The target was a TfoX N-terminal domain-containing protein from an Anaerolineales bacterium.

Target sequence: MGDKKTNSAYEIGEALLKTLSVVGDVNGRKMFGGYGIFEDGAMFALVSSKGDIHFKVGDSNRAKYEAAGSKQFHHMPYFQLPEAIYQEDDDLFAWAKESIAIAHATKKKKK

Starting nanobody, numbered sequentially along the chain: QVQLQESGGGLVQPGGSLRLSCAASGTIGLLDLRGWYRQAPGKERELVASITLDESANYAESVEGRFTISRDNVKNTLYLQMNSLKPEDTAMYYCRDFILQSWGQGTQVTVSS

A model of the two together, with the target as the first chain:
């Protein structure tokens, strides 16, 4: 089921925001079929229209996503979060903080 | 992966009540979101209710005030209490784990006189 009426990106995004509130000033926005997740104005995660969670990836954290077999979201610097990471206690927060730092570094380059 | 098994559906008169259950395999992770969907014949599947690990619930407008979602994290089981049932509630009801993207096989609810 992949149509808009079974799209759960908003619900998953809101649950992810609640879980990640301890790592920073996190906010979410609906975005064409999906959900974007920001920390202090920098997007570091997204939930696709299929409900898959993706975190922002740069050179410093790419290897572990590739080792886990994570798919890249189209051709953007976002890779699917491995299932093991959101089943384990501490790894979710550590991986989120890495993506937040990458998102802020990328945003500063733009200006 | 998680396996989901619904039960509790049936035939009921308008105004009646049913309680659906959904047993889940495995353990509960750090990020957990579960819910109920329904699909009437000829209609698209729609979200009925969802619930977070800390038991915050959200409801479709059409069922708010009549349906209550709950969970038992010790038994790893999700519930839907359906009161004041109406013919338009007739549908196949599906349990979903949003994070693991798993669906149950469904349980039929038929509201008819």
């Amino acid at each position: 089921m992949g149509d808009k009426k079974t799209n759960s990106a908003y619900e998953i995004g809101e649950a992810l925001l609640k879980t990640l509130s301890v790592v920073g000033d996190v906010n979410g926005r609906k975005m064409f079929g999906g959900y974007g997740i920001f920390e202090d104005g920098a997007m570091f995660a997204l939930v696709s229209s299929k409900g898959d969670i993706h975190f922002k990836v740069g050179d410093s954290n790419r290897a572990k996503y590739e080792a886990a077999g994570s798919k890249q979201f189209h051709h953007m610097p976002y890779f699917q979060l491995p299932e093991a990471i959101y089943q384990e206690d501490d790894d979710l927060f550590a991986w989120a903080k890495e993506s937040i730092a990458i998102a802020h570094a990328t945003k500063k380059k733009k200006k | 992966q998680v396996q989901l098994q619904e039960s509790g559906g049936g035939l009921v008169q308008p105004g009646g009540s049913l309680r659906l259950s959904c047993a889940a395999s495995g353990t509960i992770g750090l990020l957990d979101l579960r819910g109920w969907y329904r699909q009437a014949p000829g209609k698209e599947r729609e979200l009925v209710a969802s619930i977070t690990l800390d038991e915050s619930a959200n409801y479709a407008e059409s069922v708010e005030g009549r349906f209550t979602i709950s969970r038992d994290n010790v038994k790893n089981t999700l519930y839907l209490q359906m009161n004041s049932l109406k013919p338009e509630d007739t549908a196949m009801y599906y349990c979903r784990d949003f994070i693991l993207q798993s669906w149950g096989q469904g349980t039929q609810v038929t509201v008819s006189s």

All structures and effects on binding were predicted by computation, and none was measured.

The first design changed Thr52→Trp and Ser56→Asp in the nanobody's CDR2. It ranked lower than its parent, the starting sequence. Thr52 had grazed target Lys18, and Ser56 had hydrogen-bonded to it. Although an aspartate might complement a lysine, the variant could not be placed reliably on the target. The bulky tryptophan or a disturbed hydrogen bond could have been responsible.

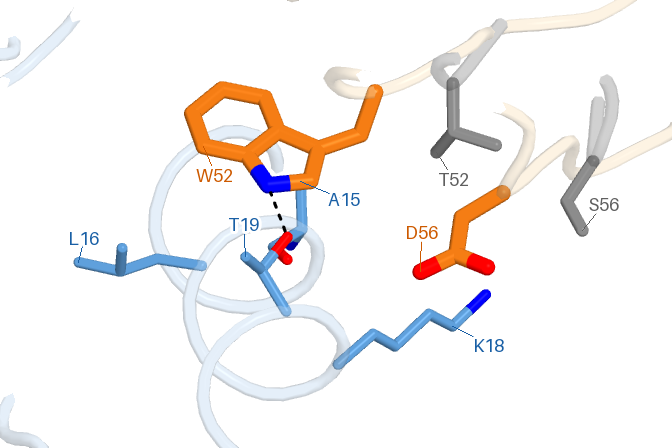
Thr52→Trp and Ser56→Asp, with old side chains in gray, new ones in orange, and target Ala15, Leu16, Lys18 and Thr19 in blue. Each close-up shows one of several predicted models, with close polar atoms joined by dashes; the discussion ignores those that don't recur across predictions.

Ile28→Thr in CDR1 was paired with Phe98→Leu in CDR3, and predicted affinity decreased. Ile28 had made no consistent contact, whereas Phe98 had rested against target Ser8, Glu11 and Ile12. That made position 98 the likelier cause, though the new binding geometry was too uncertain to confirm it.

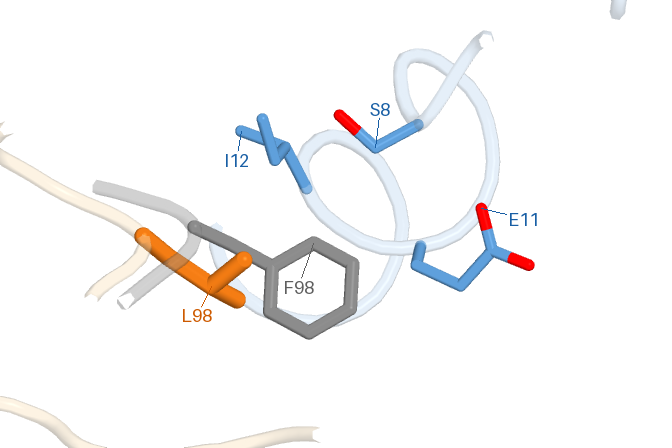
Phe98→Leu, overlaid on the parent's pose beside target Ser8, Glu11 and Ile12.

With Thr52→Leu and Phe98→Ile, the design ranked far higher and became the parent. Where threonine had only brushed target Lys18, Leu52 lay against both Ala15 and Lys18, plausibly covering the alanine's methyl group and the lysine's hydrocarbon stem. Ile98 touched target Ser8, Glu11 and Ile12 more lightly than phenylalanine had. Elsewhere, binder Leu100 gained contact with target Gln87, and binder Leu33 lost target Ile12. The contacts pointed toward Leu52, but neither change was tested alone.

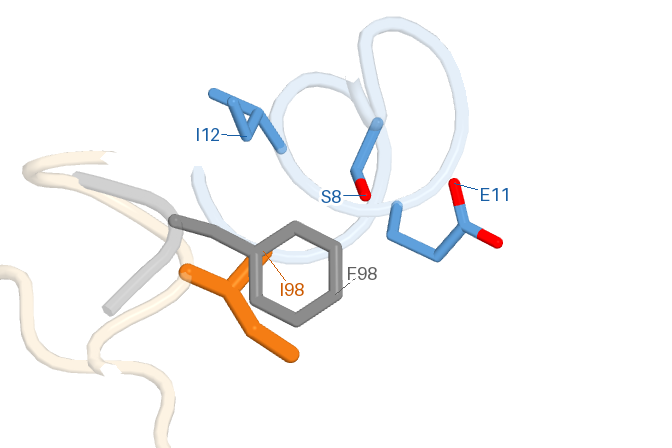
Phe98→Ile with target Ser8, Glu11 and Ile12.

Leu30→Ser and Leu33→Asp, both in CDR1, were together predicted to be very harmful. Leu30 had nestled against target Asp90, Leu92 and Phe93, and Leu33 against Glu11 and Ala15. No dependable complex emerged. The polar replacements probably gave up hydrophobic packing, and Asp33 may also have been repelled by target Glu11.

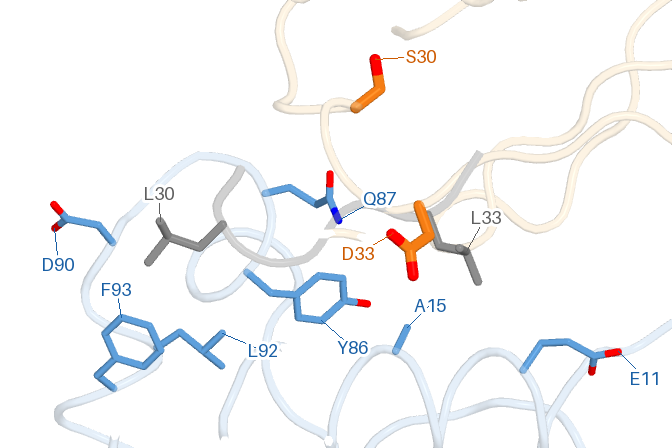
Leu30→Ser and Leu33→Asp, overlaid on the parent's pose near target Glu11, Ala15, Leu92 and Phe93.

In CDR3, Arg96→Ile and Leu100→Asn brought a large decrease in predicted affinity. Arg96 had hydrogen-bonded to the backbone of target Thr6, which an isoleucine side chain cannot do. Leu100 had leaned on target Glu83 and Gln87, and asparagine offered less nonpolar surface. Either could have mattered, as the variant's position on the target was unresolved.

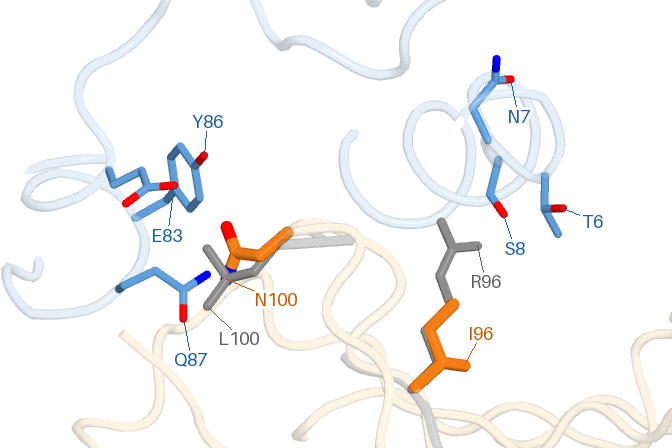
Arg96→Ile and Leu100→Asn, overlaid on the parent's pose near target Thr6, Ser8, Glu83 and Gln87.

The next design combined Thr27→Ile, Asp32→Tyr and Leu33→Ala in CDR1 with Ser56→Pro in CDR2. It ranked far lower. Thr27 had only skimmed target Gln87 and Glu88, and Asp32 had lacked a regular partner. Suspicion therefore fell on alanine, which shortened the side chain facing target Glu11 and Ala15, and proline, which removed the hydroxyl near target Lys18. There was no trustworthy pose to check this against.

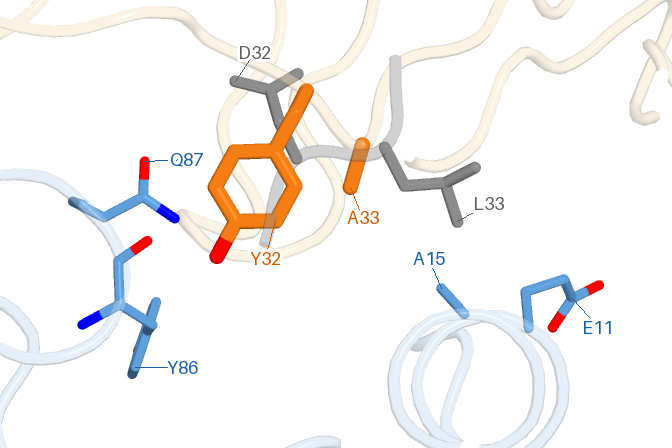
Leu33→Ala and Asp32→Tyr, overlaid on the parent's pose near target Glu11, Ala15, Tyr86 and Gln87.

Ser56→Ile alone sharply decreased predicted affinity. Serine had hydrogen-bonded to target Lys18, and with isoleucine no clear binding mode was found. This isolated change suggested that the position needed a small polar group beside the lysine's charged tip.

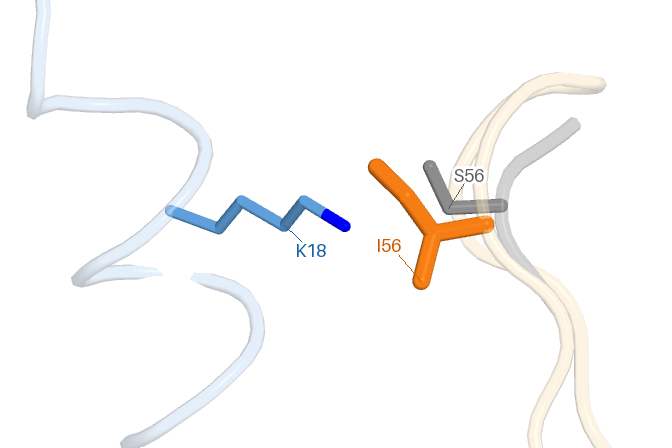
Ser56→Ile, overlaid on the parent's pose beside target Lys18.

Leu100→Arg in CDR3 increased predicted affinity and was carried forward. Leucine had lain against target Glu83 and Gln87. Arginine kept the Gln87 contact and formed a salt bridge with Glu83. Its long stem apparently stood in for leucine while its positive tip complemented the acidic helix.

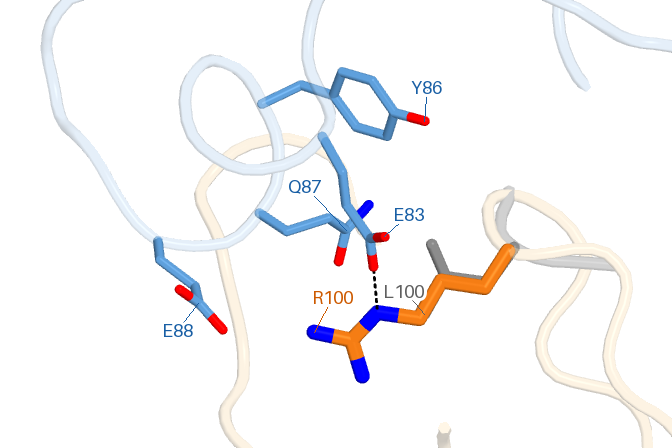
Leu100→Arg with target Glu83, Tyr86, Gln87 and Glu88.

The neighboring change Gln101→Gly was predicted to be harmful, and the parent stood. Glutamine had contacted target Ile12 and Gly51 and hydrogen-bonded to the backbone of Lys50 and Gly51. Glycine, having no side chain, kept none of these interactions, which probably explained the decline.

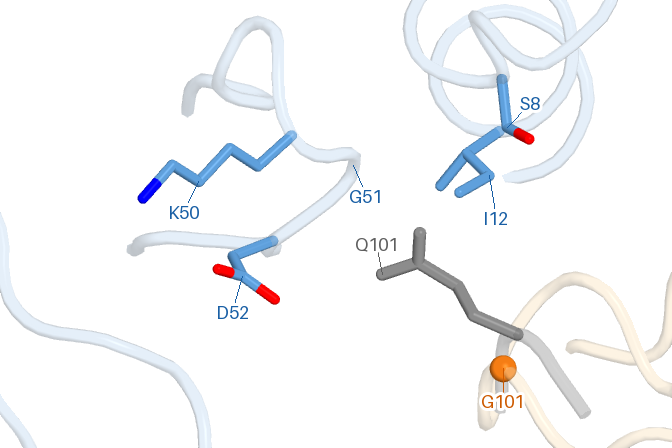
Gln101→Gly with target Ser8, Ile12, Lys50, Gly51 and Asp52.

Leu53→Tyr, Ser56→Thr and Asn58→Lys in CDR2 were then combined with Gln101→Gly. Predicted affinity increased greatly, and all four passed into the new parent. Lys58 formed a salt bridge with target Glu14, where asparagine had made no lasting contact. Thr56 kept the hydrogen bond to target Lys18, consistent with a preference for a small hydroxyl side chain. Neither residue at position 53 engaged the target, and Gly101 again gave up glutamine's contacts. Binder Leu30 also gained backbone hydrogen bonds with target Thr19 and Asp89.

The salt bridge was an attractive explanation, but it was not isolated. Because Gly101 alone had ranked lower, the accompanying changes presumably outweighed or removed its cost.

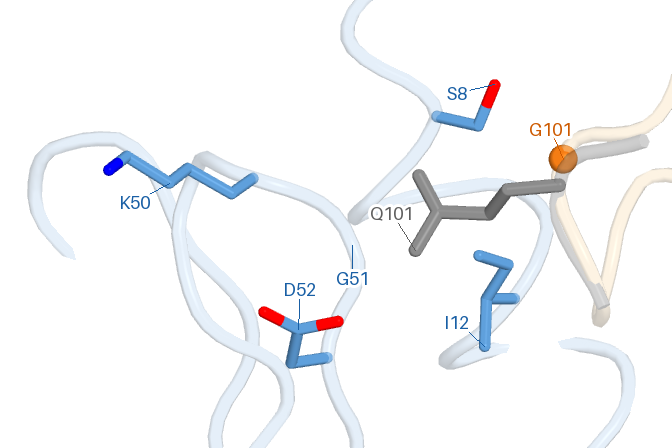
Gln101→Gly in the combined design, with target Ser8, Ile12, Lys50, Gly51 and Asp52.

Glu55→Gly in CDR2 was predicted to be harmless, ranking about level with the parent, which was retained. Neither residue held a contact with the target, so this side chain seemed dispensable.

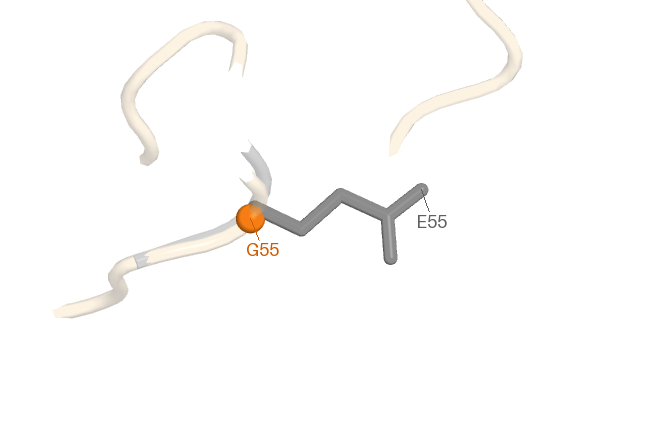
Glu55→Gly, with no target residue near enough to be drawn.

A design carrying only Leu33→Val ranked lower. Leucine had fitted against target Glu11 and Ala15, which the shorter valine scarcely reached. Binder Arg96 also lost its hydrogen bond to target Ser8, its partner in this parent, and framework Glu44 came near the like-charged target Asp3. Nonpolar character was apparently insufficient without leucine's reach.

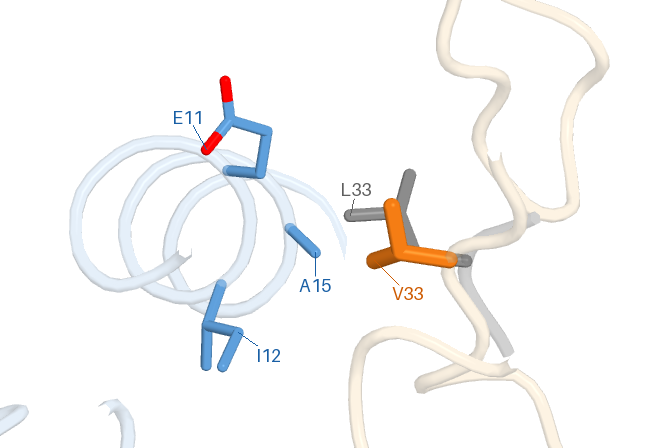
Leu33→Val with target Glu11, Ile12 and Ala15.

Leu30→Ile, Asp54→Ser, Arg96→Lys and Ile98→Leu together decreased predicted affinity steeply. Ser54 lost aspartate's salt bridge with target Lys18, and binder Thr56 lost its hydrogen bond to the same lysine. Ile30 still touched target Thr19, Asp89 and Phe93, but without the backbone hydrogen bonds. Lys96 preserved the bond to target Ser8, while residue 98 shifted from target Ile12 to Glu11. The lost polar interactions were plausible causes, although no one change could be blamed.

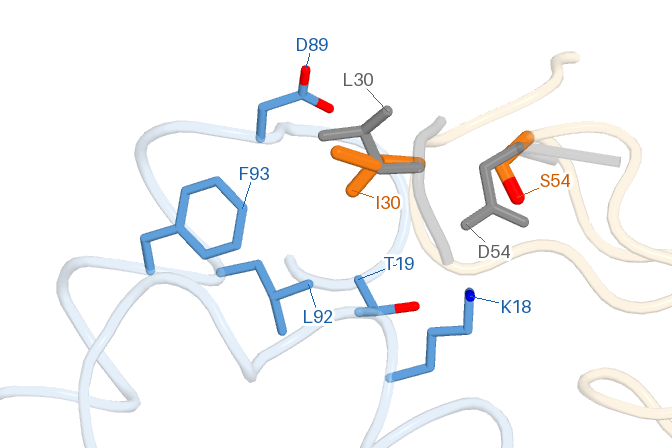
Leu30→Ile and Asp54→Ser with target Lys18, Thr19, Asp89, Leu92 and Phe93.

Another design joined Leu30→Lys, Leu31→Asn and Leu33→Asn with Arg100→Lys, and it ranked far lower. Leu31 had sat among target Ala15, Leu16, Thr19, Tyr86 and Leu92, with Leu30 reaching target Phe93 and Leu33 covering target Glu11 and Ala15. The variant could not be positioned with confidence. Making all three leucines polar probably mattered more than exchanging Arg100, since lysine retained a positive charge suited to target Glu83.

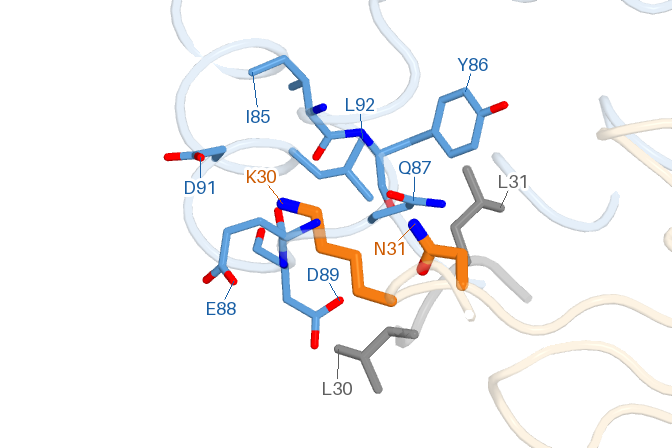
Leu30→Lys and Leu31→Asn, overlaid on the parent's pose near target Tyr86, Asp89 and Leu92.

On its own, Leu33→Tyr was predicted to be very harmful. Tyrosine still met target Glu11 and Ala15, but framework Leu47 lost its contact with Glu11. The larger ring may have disturbed the surrounding fit, though the contacts did not fully explain so large an effect.

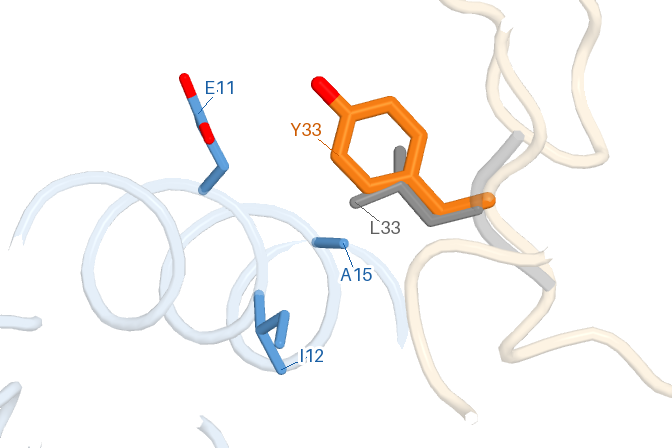
Leu33→Tyr with target Glu11, Ile12 and Ala15.

When Leu33→Phe, Lys58→His, Arg96→Thr and Arg100→Ser were combined, predicted affinity decreased greatly. In the parent, Lys58 and Arg100 had formed salt bridges with target Glu14 and Glu83, and Arg96 had bonded to target Ser8. Their replacements were shorter and largely uncharged, while position 33 again carried a ring. Any of these could have contributed, and the modelled complex was too doubtful to distinguish them.

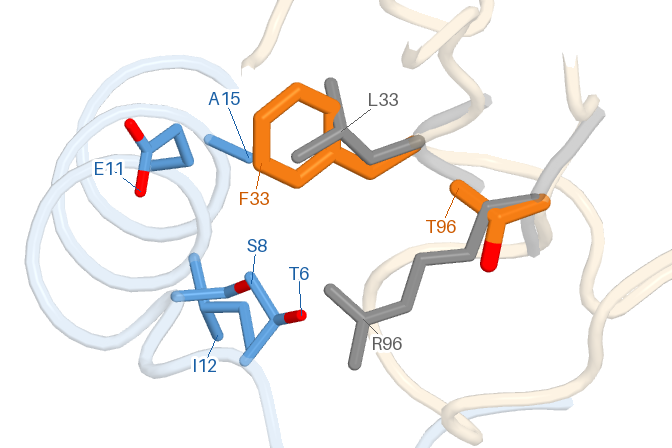
Leu33→Phe and Arg96→Thr, overlaid on the parent's pose near target Thr6, Ser8, Glu11 and Ala15.

Leu52→Phe in CDR2 with Ile99→Tyr in CDR3 ranked far below the parent. Leu52 had covered target Ala15 and Lys18, and Ile99 had adjoined target Ile12 and Tyr86. Aromatic rings may have been too bulky against these helices, but no reliable arrangement was obtained to show it.

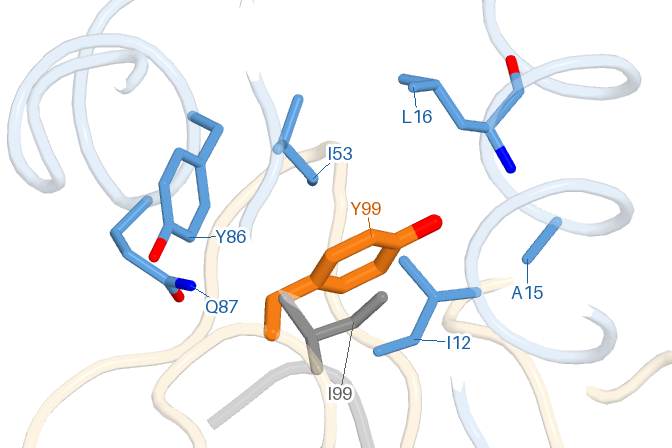
Ile99→Tyr with target Ile12, Ala15, Leu16, Ile53, Tyr86 and Gln87.

The pair Leu30→Tyr and Arg96→Met was predicted to be strongly harmful. Tyr30 retained contact with target Phe93 but lost the packing against Asp89 and the backbone hydrogen bonds with Thr19 and Asp89. Met96 merely grazed target Ser8, to which arginine had hydrogen-bonded. Both changes thus appeared to sacrifice polar anchors, and their effects could not be separated.

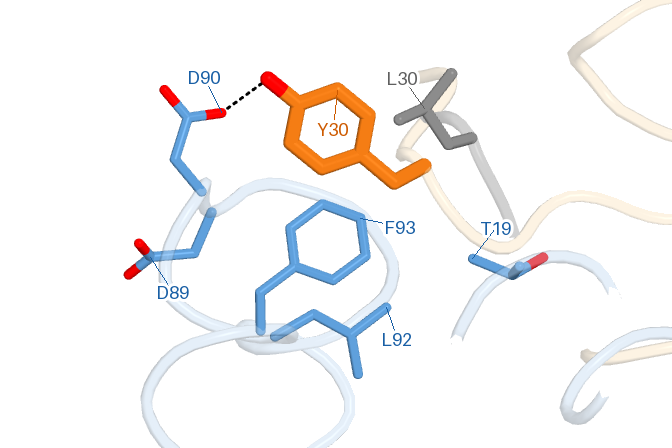
Leu30→Tyr with target Thr19, Asp89, Asp90, Leu92 and Phe93.

The best design overall carried Thr52→Leu, Leu53→Tyr, Ser56→Thr, Asn58→Lys, Phe98→Ile, Leu100→Arg and Gln101→Gly. It ranked far higher than the starting nanobody, and its interface was predicted with confidence.

Final sequence: QVQLQESGGGLVQPGGSLRLSCAASGTIGLLDLRGWYRQAPGKERELVASILYDETAKYAESVEGRFTISRDNVKNTLYLQMNSLKPEDTAMYYCRDIIRGSWGQGTQVTVSS

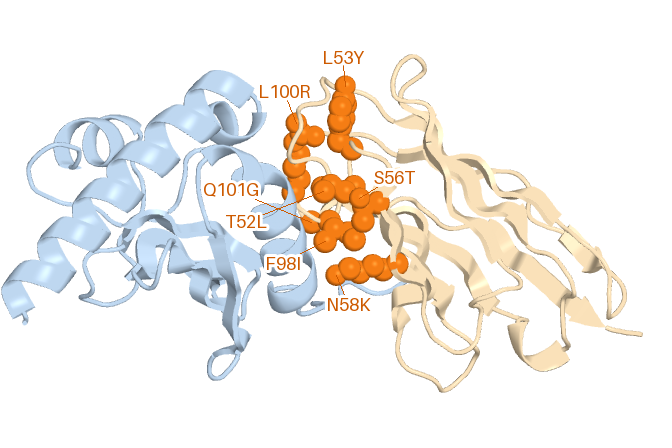
The final complex, with the target in pale blue, the binder in pale orange and side chains that differ from the start as orange spheres.

Against this target, the predictions favored an aliphatic center: binder Leu30, Leu31, Leu33, Leu52, Ile98 and Ile99 over the helical surface that included target Ile12, Ala15, Leu16, Tyr86, Leu92 and Phe93. Size mattered most clearly at position 33, where leucine outranked both valine and tyrosine.

Around that center, they favored complementary polar groups. Single changes supported arginine at binder position 100, facing target Glu83, and a small hydroxyl side chain at 56, facing target Lys18. Combined changes gave less direct support to binder Asp54, Lys58 and Arg96, paired respectively with target Lys18, Glu14 and Ser8. Binder position 55 tolerated glycine, whereas glycine at 101 was unfavorable alone despite being carried forward. The changes to avoid, by these predictions, were those that made the CDR1 leucines polar, put aromatic rings in place of the central aliphatic side chains, or removed the surrounding salt bridges and hydrogen bonds.